# A minibinder against a bacterial VOC domain-containing protein

The binder covered a surface made mostly of strands and loops on its target, a bacterial VOC domain-containing protein. Aromatic side chains lay beside a polar loop there, with a helix at the edge.

Target sequence: MKTLELSTCFITERVDACREFYQRHFLAEALFDCGWYLNLRFPHSTLSLQFMHPQEGMPSFSGEGIMLNFKVDDVDAEHARLTQEGLEVFMPLEDHPWGDRGFSIIDPIGISLYLYSEREPHEEFKPYFKA

Starting design, 86 residues: MEIFTVRVDKEGDRATVTVTGSVNSPVAKEVLDMLSKAFAGELKDPGAQRAFNMLKIGNAVKSDYQGARVRIRRLADNEAEVEVNE

The two are predicted to dock like this:
């Protein structure tokens, strides 16, 4: 199998809130938007994220056990920008011994969003990297 | 408030779109165009086409779209009722 893309779709009654949040703070653009189904693409990439209203009998996403990791060019610049835009940081911005510097925020439906840039991992973690 | 039904009958490459009711506002015209393509299987976004195909007969979805409240109820495999309130 040759997987060309991967995206996720979250079933939520709060599609409008997600539209506003990702378009404003992540500069996402709608590839398709009919109100109850939204396909967002992030700048300079083919990466996308989807939101859809539940139909009868569908469970809505509960907000637990998910983390989306956003690798960005300059995590310090994004942290400064997003906090200036009024977002509350959940996990503080710091270096981590496994080789990144990042912070987290929470989106409108409870998704944990971890934004990070790569850093050199500490020697003790290097044996776990397979590439 | 605008209320209309759209039915798409497809024979090979041809699709006939039958509309009953009022389609005057820009939002209503845009919804009609989207549904016509969706029933013909011609939405360019594969995720959107899949999401539309998952709407069960008898079920409805509601949303705010471009300043209007839009309700779409699937009546059949090829037919839907739309309400647009601005």
């Amino acid at each position: 199998m040759k997987t060309l893309e991967l995206s996720t779709c979250f079933i939520t009654e709060r599609v409008d809130a997600c539209r506003e949040f990702y378009q404003r703070h992540f500069l996402a653009e709608a590839l398709f938007d009919c109100g109850w189904y939204l396909n967002l693409r992030f700048p300079h990439s083919t990466l996308s994220l989807q939101f859809m209203h539940p139909q009868e009998g569908m469970p809505s996403f509960s907000g637990e056990g998910i983390m989306l990791n956003f690798k960005v060019d300059d995590v310090d610049a994004e942290h400064a920008r997003l906090t200036q835009e009024g977002l509350e940081v959940f996990m503080p911005l710091e270096d981590h011994p496994w080789g990144d510097r990042g912070f987290s925020i929470i989106d409108p439906i409870g998704i944990s969003l971890y934004l990070y840039s790569e850093r050199e991992p500490h020697e003790e973690f290097k044996p776990y990297f397979k590439a | 408030m605008e209320i209309f039904t759209v039915r798409v009958d497809k024979e090979g490459d041809r699709a006939t779109v039958t509309v009953t009711g009022s389609v005057n506002s820009p939002v209503a015209k845009e919804v009609l165009d989207m549904l016509s393509k969706a029933f013909a299987g011609e939405l360019k976004d594969p995720g959107a086409q899949r999401a539309f195909n998952m709407l069960k007969i008898g079920n409805a979805v509601k949303s705010d779209y471009q300043g209007a409240r839009v309700r779409i109820r699937r009546l059949a495999d090829n037919e839907a009722e739309v309400e647009v309130n601005e």

All structures and outcomes here were computed, and none was confirmed by experiment. Each trial was built on and compared with the best design so far, called the baseline.

## Strand 3 and the target's aspartates

Trial 1 made Y65F in binder strand 3, where Tyr65 lay against target Asp33, Cys34 and Gly35 and hydrogen-bonded to the Asp33 backbone. The predicted shift in binding was negligible. Phe65 kept only the Cys34 and Gly35 contacts, so the hydroxyl seemed dispensable.

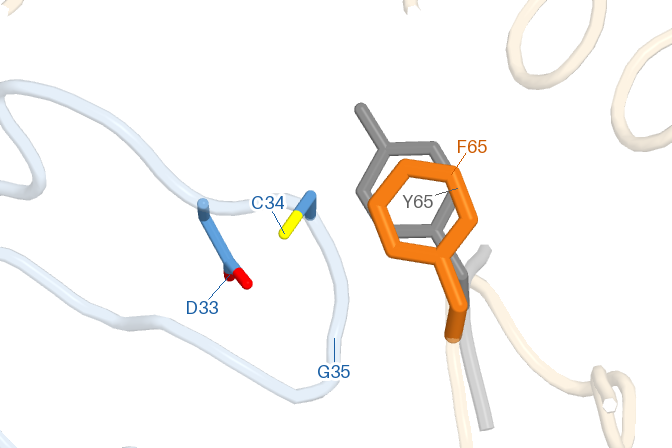
Y65F beside target Asp33, Cys34 and Gly35, with the old side chain gray, the new one orange and target residues blue. Dashes in these pictures mark polar contacts in a single prediction; the discussion ignores those that don't recur across predictions.

Trial 2, D64S, replaced binder Asp64, whose negative charge sat near that of target Asp16. The variant was predicted to bind about as tightly as the baseline. Ser64 traded the like-charge pairing for a hydrogen bond to Asp16, with no evident benefit.

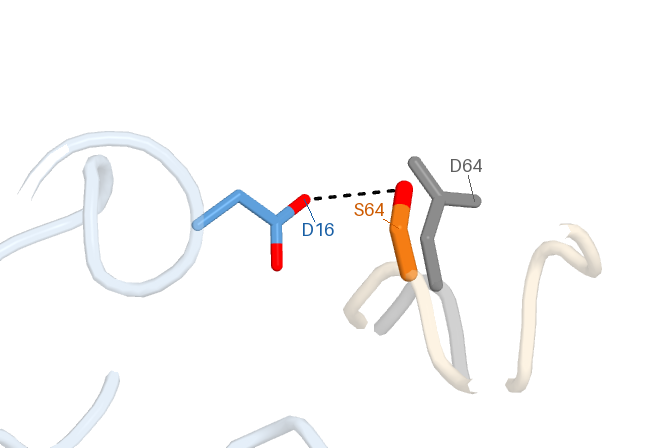
D64S beside target Asp16.

Trial 3, D64E, lengthened that same acid next to target Asp16. The change was notable for leaving modelled binding about level. Glu64 remained close to Asp16, and together with the serine result this suggested that the repulsion mattered little.

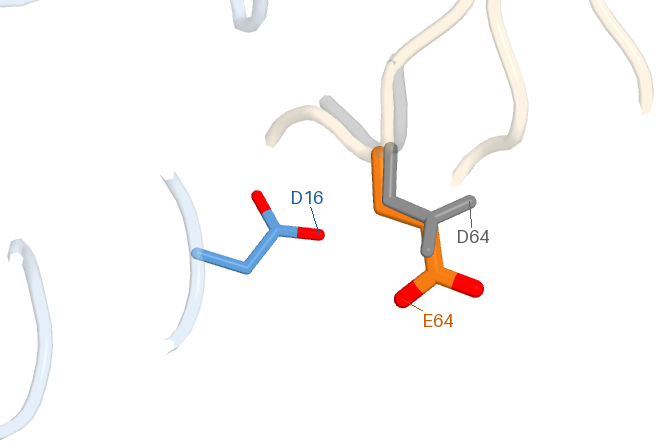
D64E beside target Asp16.

## Helix 2 and the loop before it

Trial 4 combined L43I, at a binder loop residue resting on target Phe32, with A51S, at a helix 2 residue against target Trp36 and Tyr37. The prediction classed the pair as affinity-neutral. Ile43 still met Phe32, while Ser51 kept Tyr37, left Trp36 and made a backbone hydrogen bond to target Gln55. Binder Tyr65 lost its hydrogen bond, so gains and losses may have cancelled.

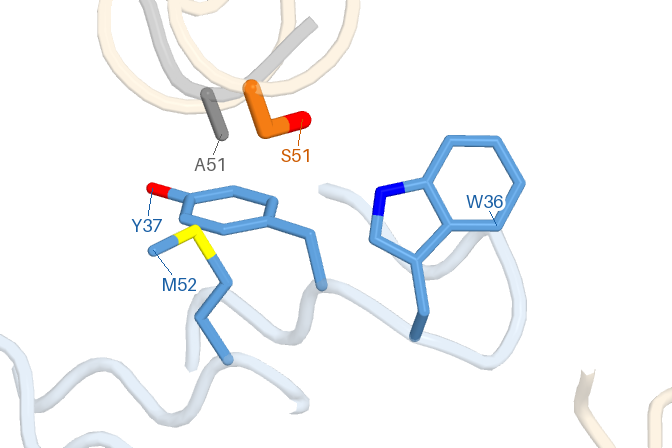
A51S beside target Trp36, Tyr37 and Met52.

Trial 5 made M54S in helix 2, where binder Met54 only grazed target Met52, Gln55 and Met58. Predicted affinity increased, and the variant became the baseline. The Ser54 backbone and binder Asn59 hydrogen-bonded to Gln55, and binder Val61 settled against it. Binder Asp64 also met target Asp16, though Tyr65 lost its hydrogen bond. Removing a long, poorly engaged side chain probably let Gln55 draw closer.

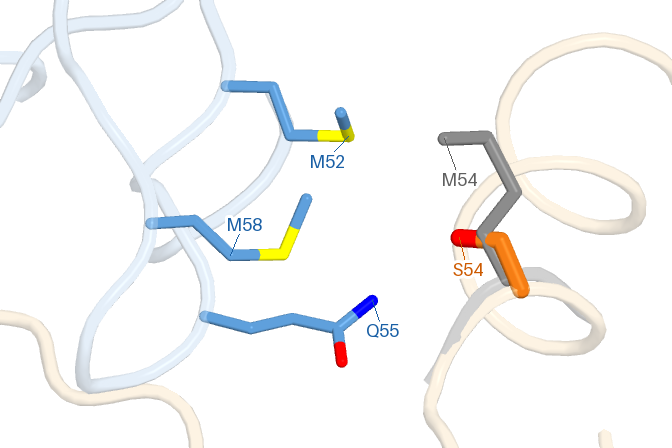
M54S beside target Met52, Gln55 and Met58.

Trial 6, F52L, altered a helix 2 residue that just brushed target Trp36. The variant was expected to bind far less tightly than the baseline. No reliable bound arrangement emerged. So light a contact did not explain the loss, although the ring may have supported the binder's own fold.

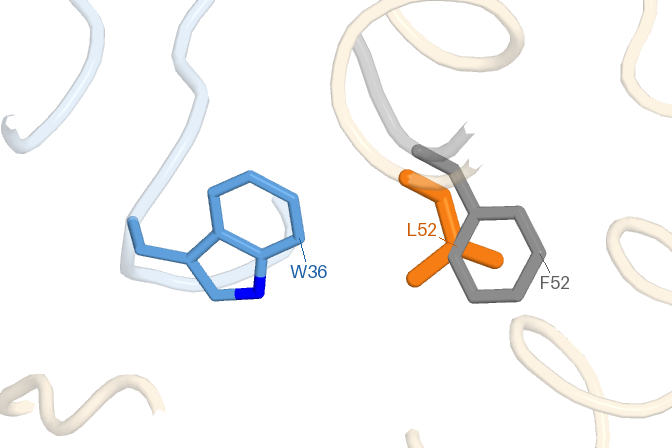
F52L beside target Trp36.

Trial 7 made A48Q in helix 2, where binder Ala48 nestled against target Phe32 and Tyr37. The computed effect on binding was a large decrease. The binder could not be placed with confidence, perhaps because a long polar side chain suited this aromatic spot poorly.

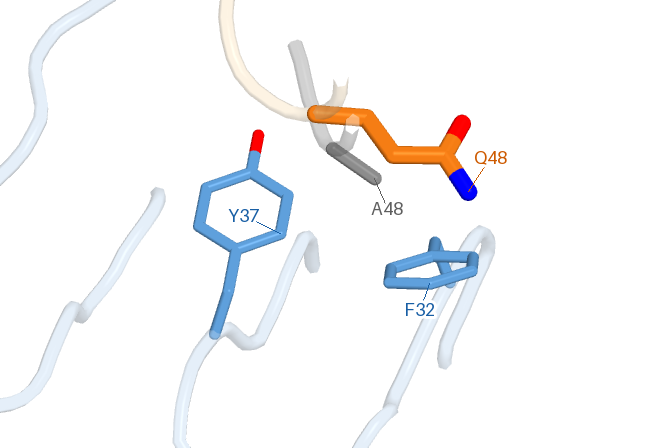
A48Q beside target Phe32 and Tyr37.

## Helix 1 and strands 3 and 4

Trial 8, R71L, replaced a strand 4 arginine that formed a salt bridge with target Glu56. The variant was predicted to bind less tightly than the baseline. Leu71 found no lasting contact, and binder Asp64 came away from target Asp16. The missing charge pair was the likely cause.

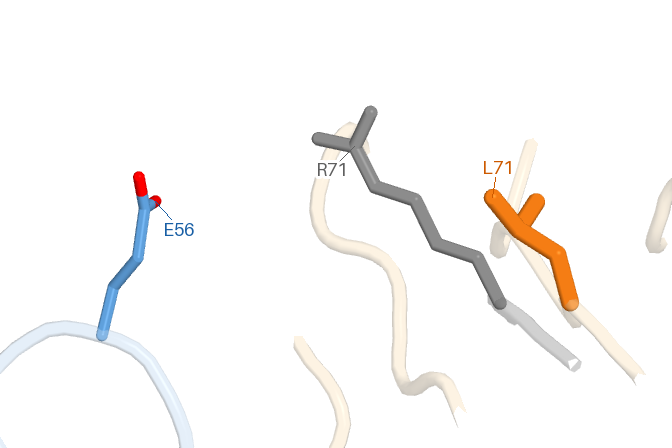
R71L beside target Glu56.

Trial 9 paired M34S in helix 1 with K62Y in strand 3. Binder Met34 had rested on target Cys34, and Lys62 had skimmed target Trp36, His53 and Glu56. The pair was worth noting for hardly moving predicted binding. Ser34 scarcely reached Cys34, while Tyr62 leaned on His53, possibly compensating.

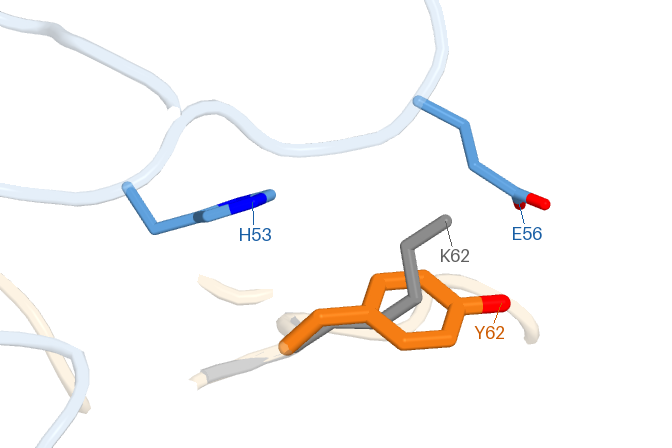
K62Y beside target His53 and Glu56.

## Around the target's aromatic patch

Trial 10 joined D45Y with S63H. Binder Asp45, in the loop before helix 2, lay on target Phe32 and hydrogen-bonded to Asn39, while binder Ser63 sat against target Gly35 and Trp36. The prediction classed the pair as strongly affinity-reducing. It gave no trustworthy complex, and either a lost hydrogen bond or added bulk at either site could have been responsible.

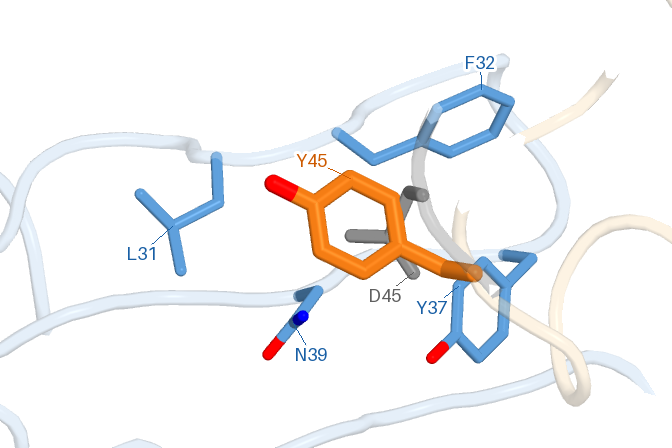
D45Y beside target Leu31, Phe32, Tyr37 and Asn39.

Trial 11 combined A48G with V61Y. Binder Ala48 had touched target Phe32 and Tyr37, and Val61 in strand 3 had touched target Trp36 and Gln55. Predicted affinity fell sharply, and the binder's placement became uncertain. Glycine removes a packing methyl and can loosen a helix, but its effect could not be separated from the tyrosine's.

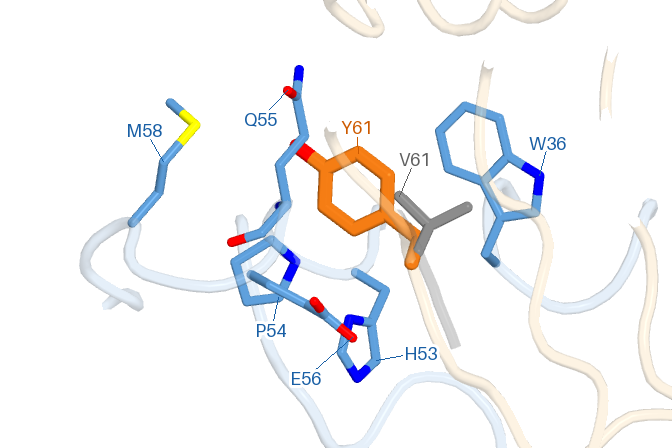
V61Y, laid onto the earlier design's pose, beside target Trp36, His53, Pro54, Gln55, Glu56 and Met58.

Trial 12, A48F, put a ring where the binder's alanine met target Phe32 and Tyr37. The variant was expected to bind less tightly than the baseline. Phe48 kept those partners, reached target Cys34 and Trp36, and made a backbone hydrogen bond to Tyr37. However, binder Asp64 and Tyr65 lost their packing against target Asp16 and Asp33, respectively. The bulk may have shifted the binder, gaining local contact at a cost elsewhere.

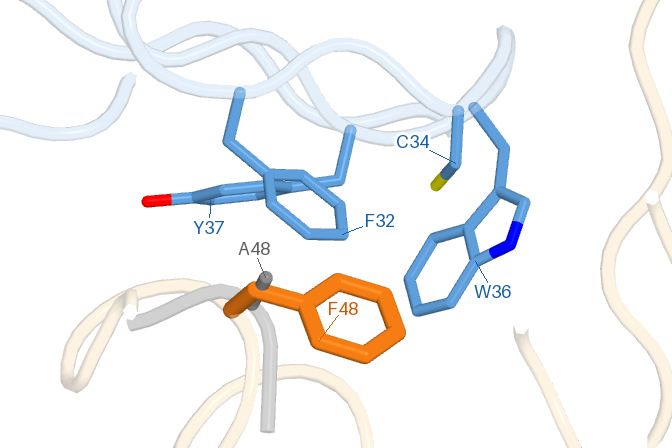
A48F beside target Phe32, Cys34, Trp36 and Tyr37.

Trial 13, D45M, changed only the binder aspartate that touched target Phe32 and bonded to Asn39. The modelled effect on binding was a large decrease. No dependable complex resulted, suggesting that a hydrophobic side chain could not stand in for the carboxylate.

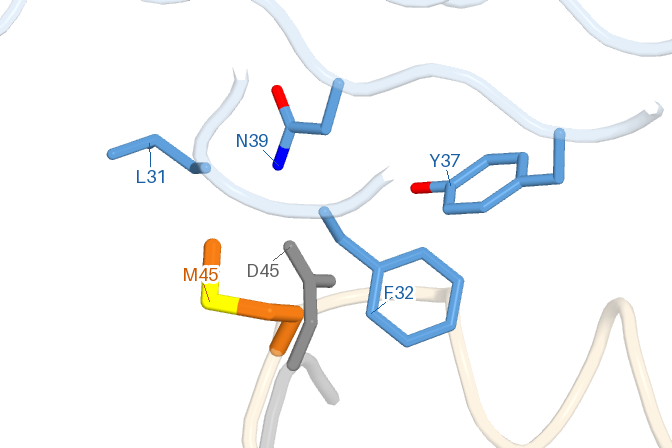
D45M beside target Leu31, Phe32, Tyr37 and Asn39.

## The target's polar loop and nearby strands

Trial 14 made V61F and K62R in strand 3. Binder Val61 had lain against target Trp36 and Gln55, while Lys62 only grazed target Trp36, His53 and Glu56. The variant was predicted to bind more tightly, and both changes entered the baseline. Phe61 added target Met52, His53 and Pro54 to the valine's partners. Arg62 formed salt bridges with target Glu13 and Glu56 and a backbone hydrogen bond to His53.

Elsewhere, binder Ala51 gained target Met52, while binder Met34 and Asp64 slipped off target Cys34 and Asp16. Broader packing and complementary charge were both plausible reasons for the gain, but neither change was tried alone.

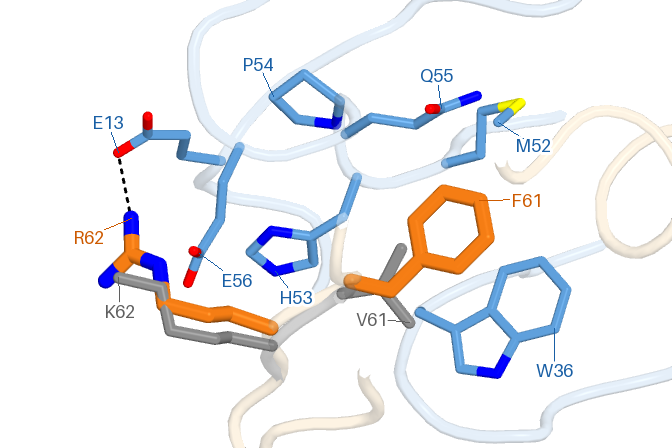
V61F and K62R beside target Glu13, Trp36 and Met52 through Glu56.

Trial 15, D45T, returned to the binder aspartate against target Phe32 and Asn39. The change deserved a note because it severely impaired predicted binding. The binder found no convincing position. Even a small polar substitute failed, so aspartate's particular geometry or charge probably mattered.

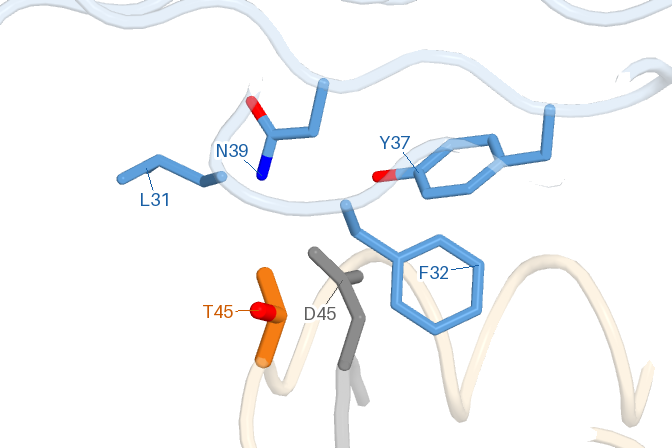
D45T beside target Leu31, Phe32, Tyr37 and Asn39.

Trial 16 made A60N in strand 3, where binder Ala60 touched target Glu56 and bonded to it backbone to backbone. The prediction classed it as affinity-enhancing, and it joined the baseline. Asn60 kept a backbone hydrogen bond to Glu56 and added one from its side chain. Binder Asn59 closed on Glu56 and Asp64 returned to target Asp16. These gains apparently outweighed the loss of binder Arg71's salt bridge.

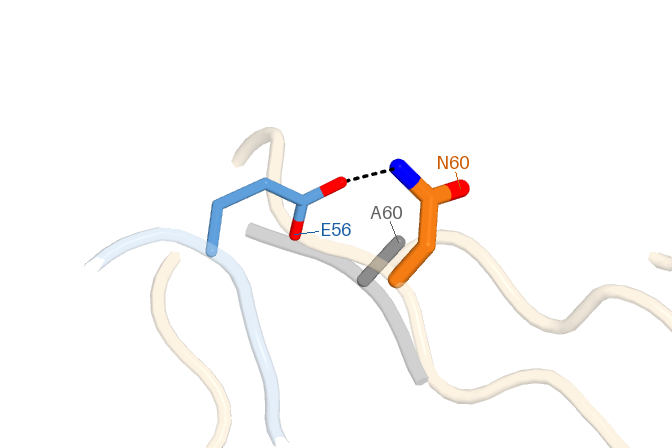
A60N beside target Glu56.

Trial 17 paired G47S with A51V in helix 2. Binder Gly47 had brushed target Tyr37, and Ala51 had rested on target Trp36, Tyr37 and Met52. Predicted affinity decreased greatly. Ser47 only skimmed target Tyr37, Asn39 and Gln50, and Val51 kept the alanine's partners. Binder Leu55 gained Trp36, but Met34 lost it, Ser54 lost its backbone bond to target Gln55, and Asn59 no longer lay against target Glu56. Extra bulk from either change may have nudged the helix out of place.

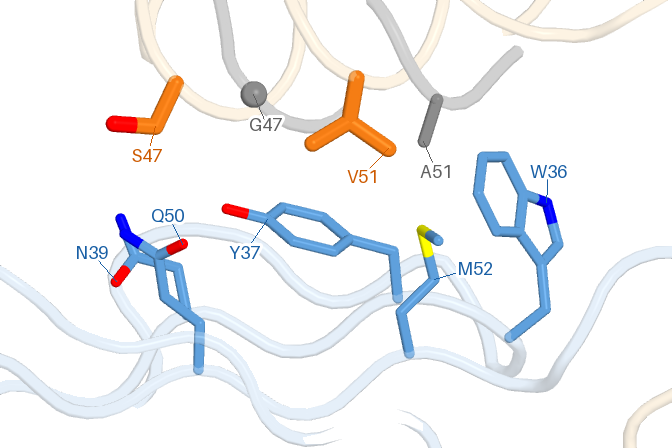
A51V and G47S beside target Trp36, Tyr37, Asn39, Gln50 and Met52.

## The whole interface

The best design came from trial 16 and carried M54S, A60N, V61F and K62R. It was predicted to bind far better than the start, with a confidently modelled interface.

Final sequence: MEIFTVRVDKEGDRATVTVTGSVNSPVAKEVLDMLSKAFAGELKDPGAQRAFNSLKIGNNFRSDYQGARVRIRRLADNEAEVEVNE

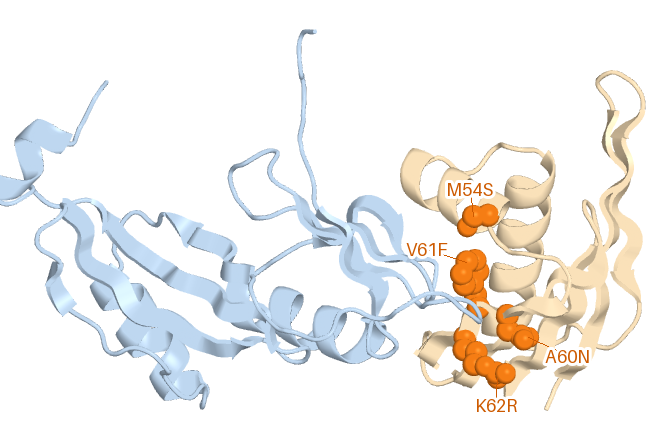
The final complex, with the target pale blue, the binder pale orange and side chains that differ from the start as orange spheres.

Against the target's Phe32, Trp36 and Tyr37, the predictions favored a helix face of small residues, with alanine at binder position 48 and, less certainly, Gly47 and Ala51. They also favored keeping binder Phe52, and Asp45 bonded to target Asn39.

Along target Met52 to Glu56, they favored a small serine at binder position 54, a hydrogen-bonding asparagine at 60, and aromatic Phe61 together with Arg62. Arginine was preferred to leucine at 71, although neither arginine kept a salt bridge in the final model. Binder positions 64 and 65 tolerated the changes tried.

The predictions argued against replacing binder Asp45, shrinking Phe52 to leucine, or crowding the face of helix 2, even where a larger side chain made more local contact.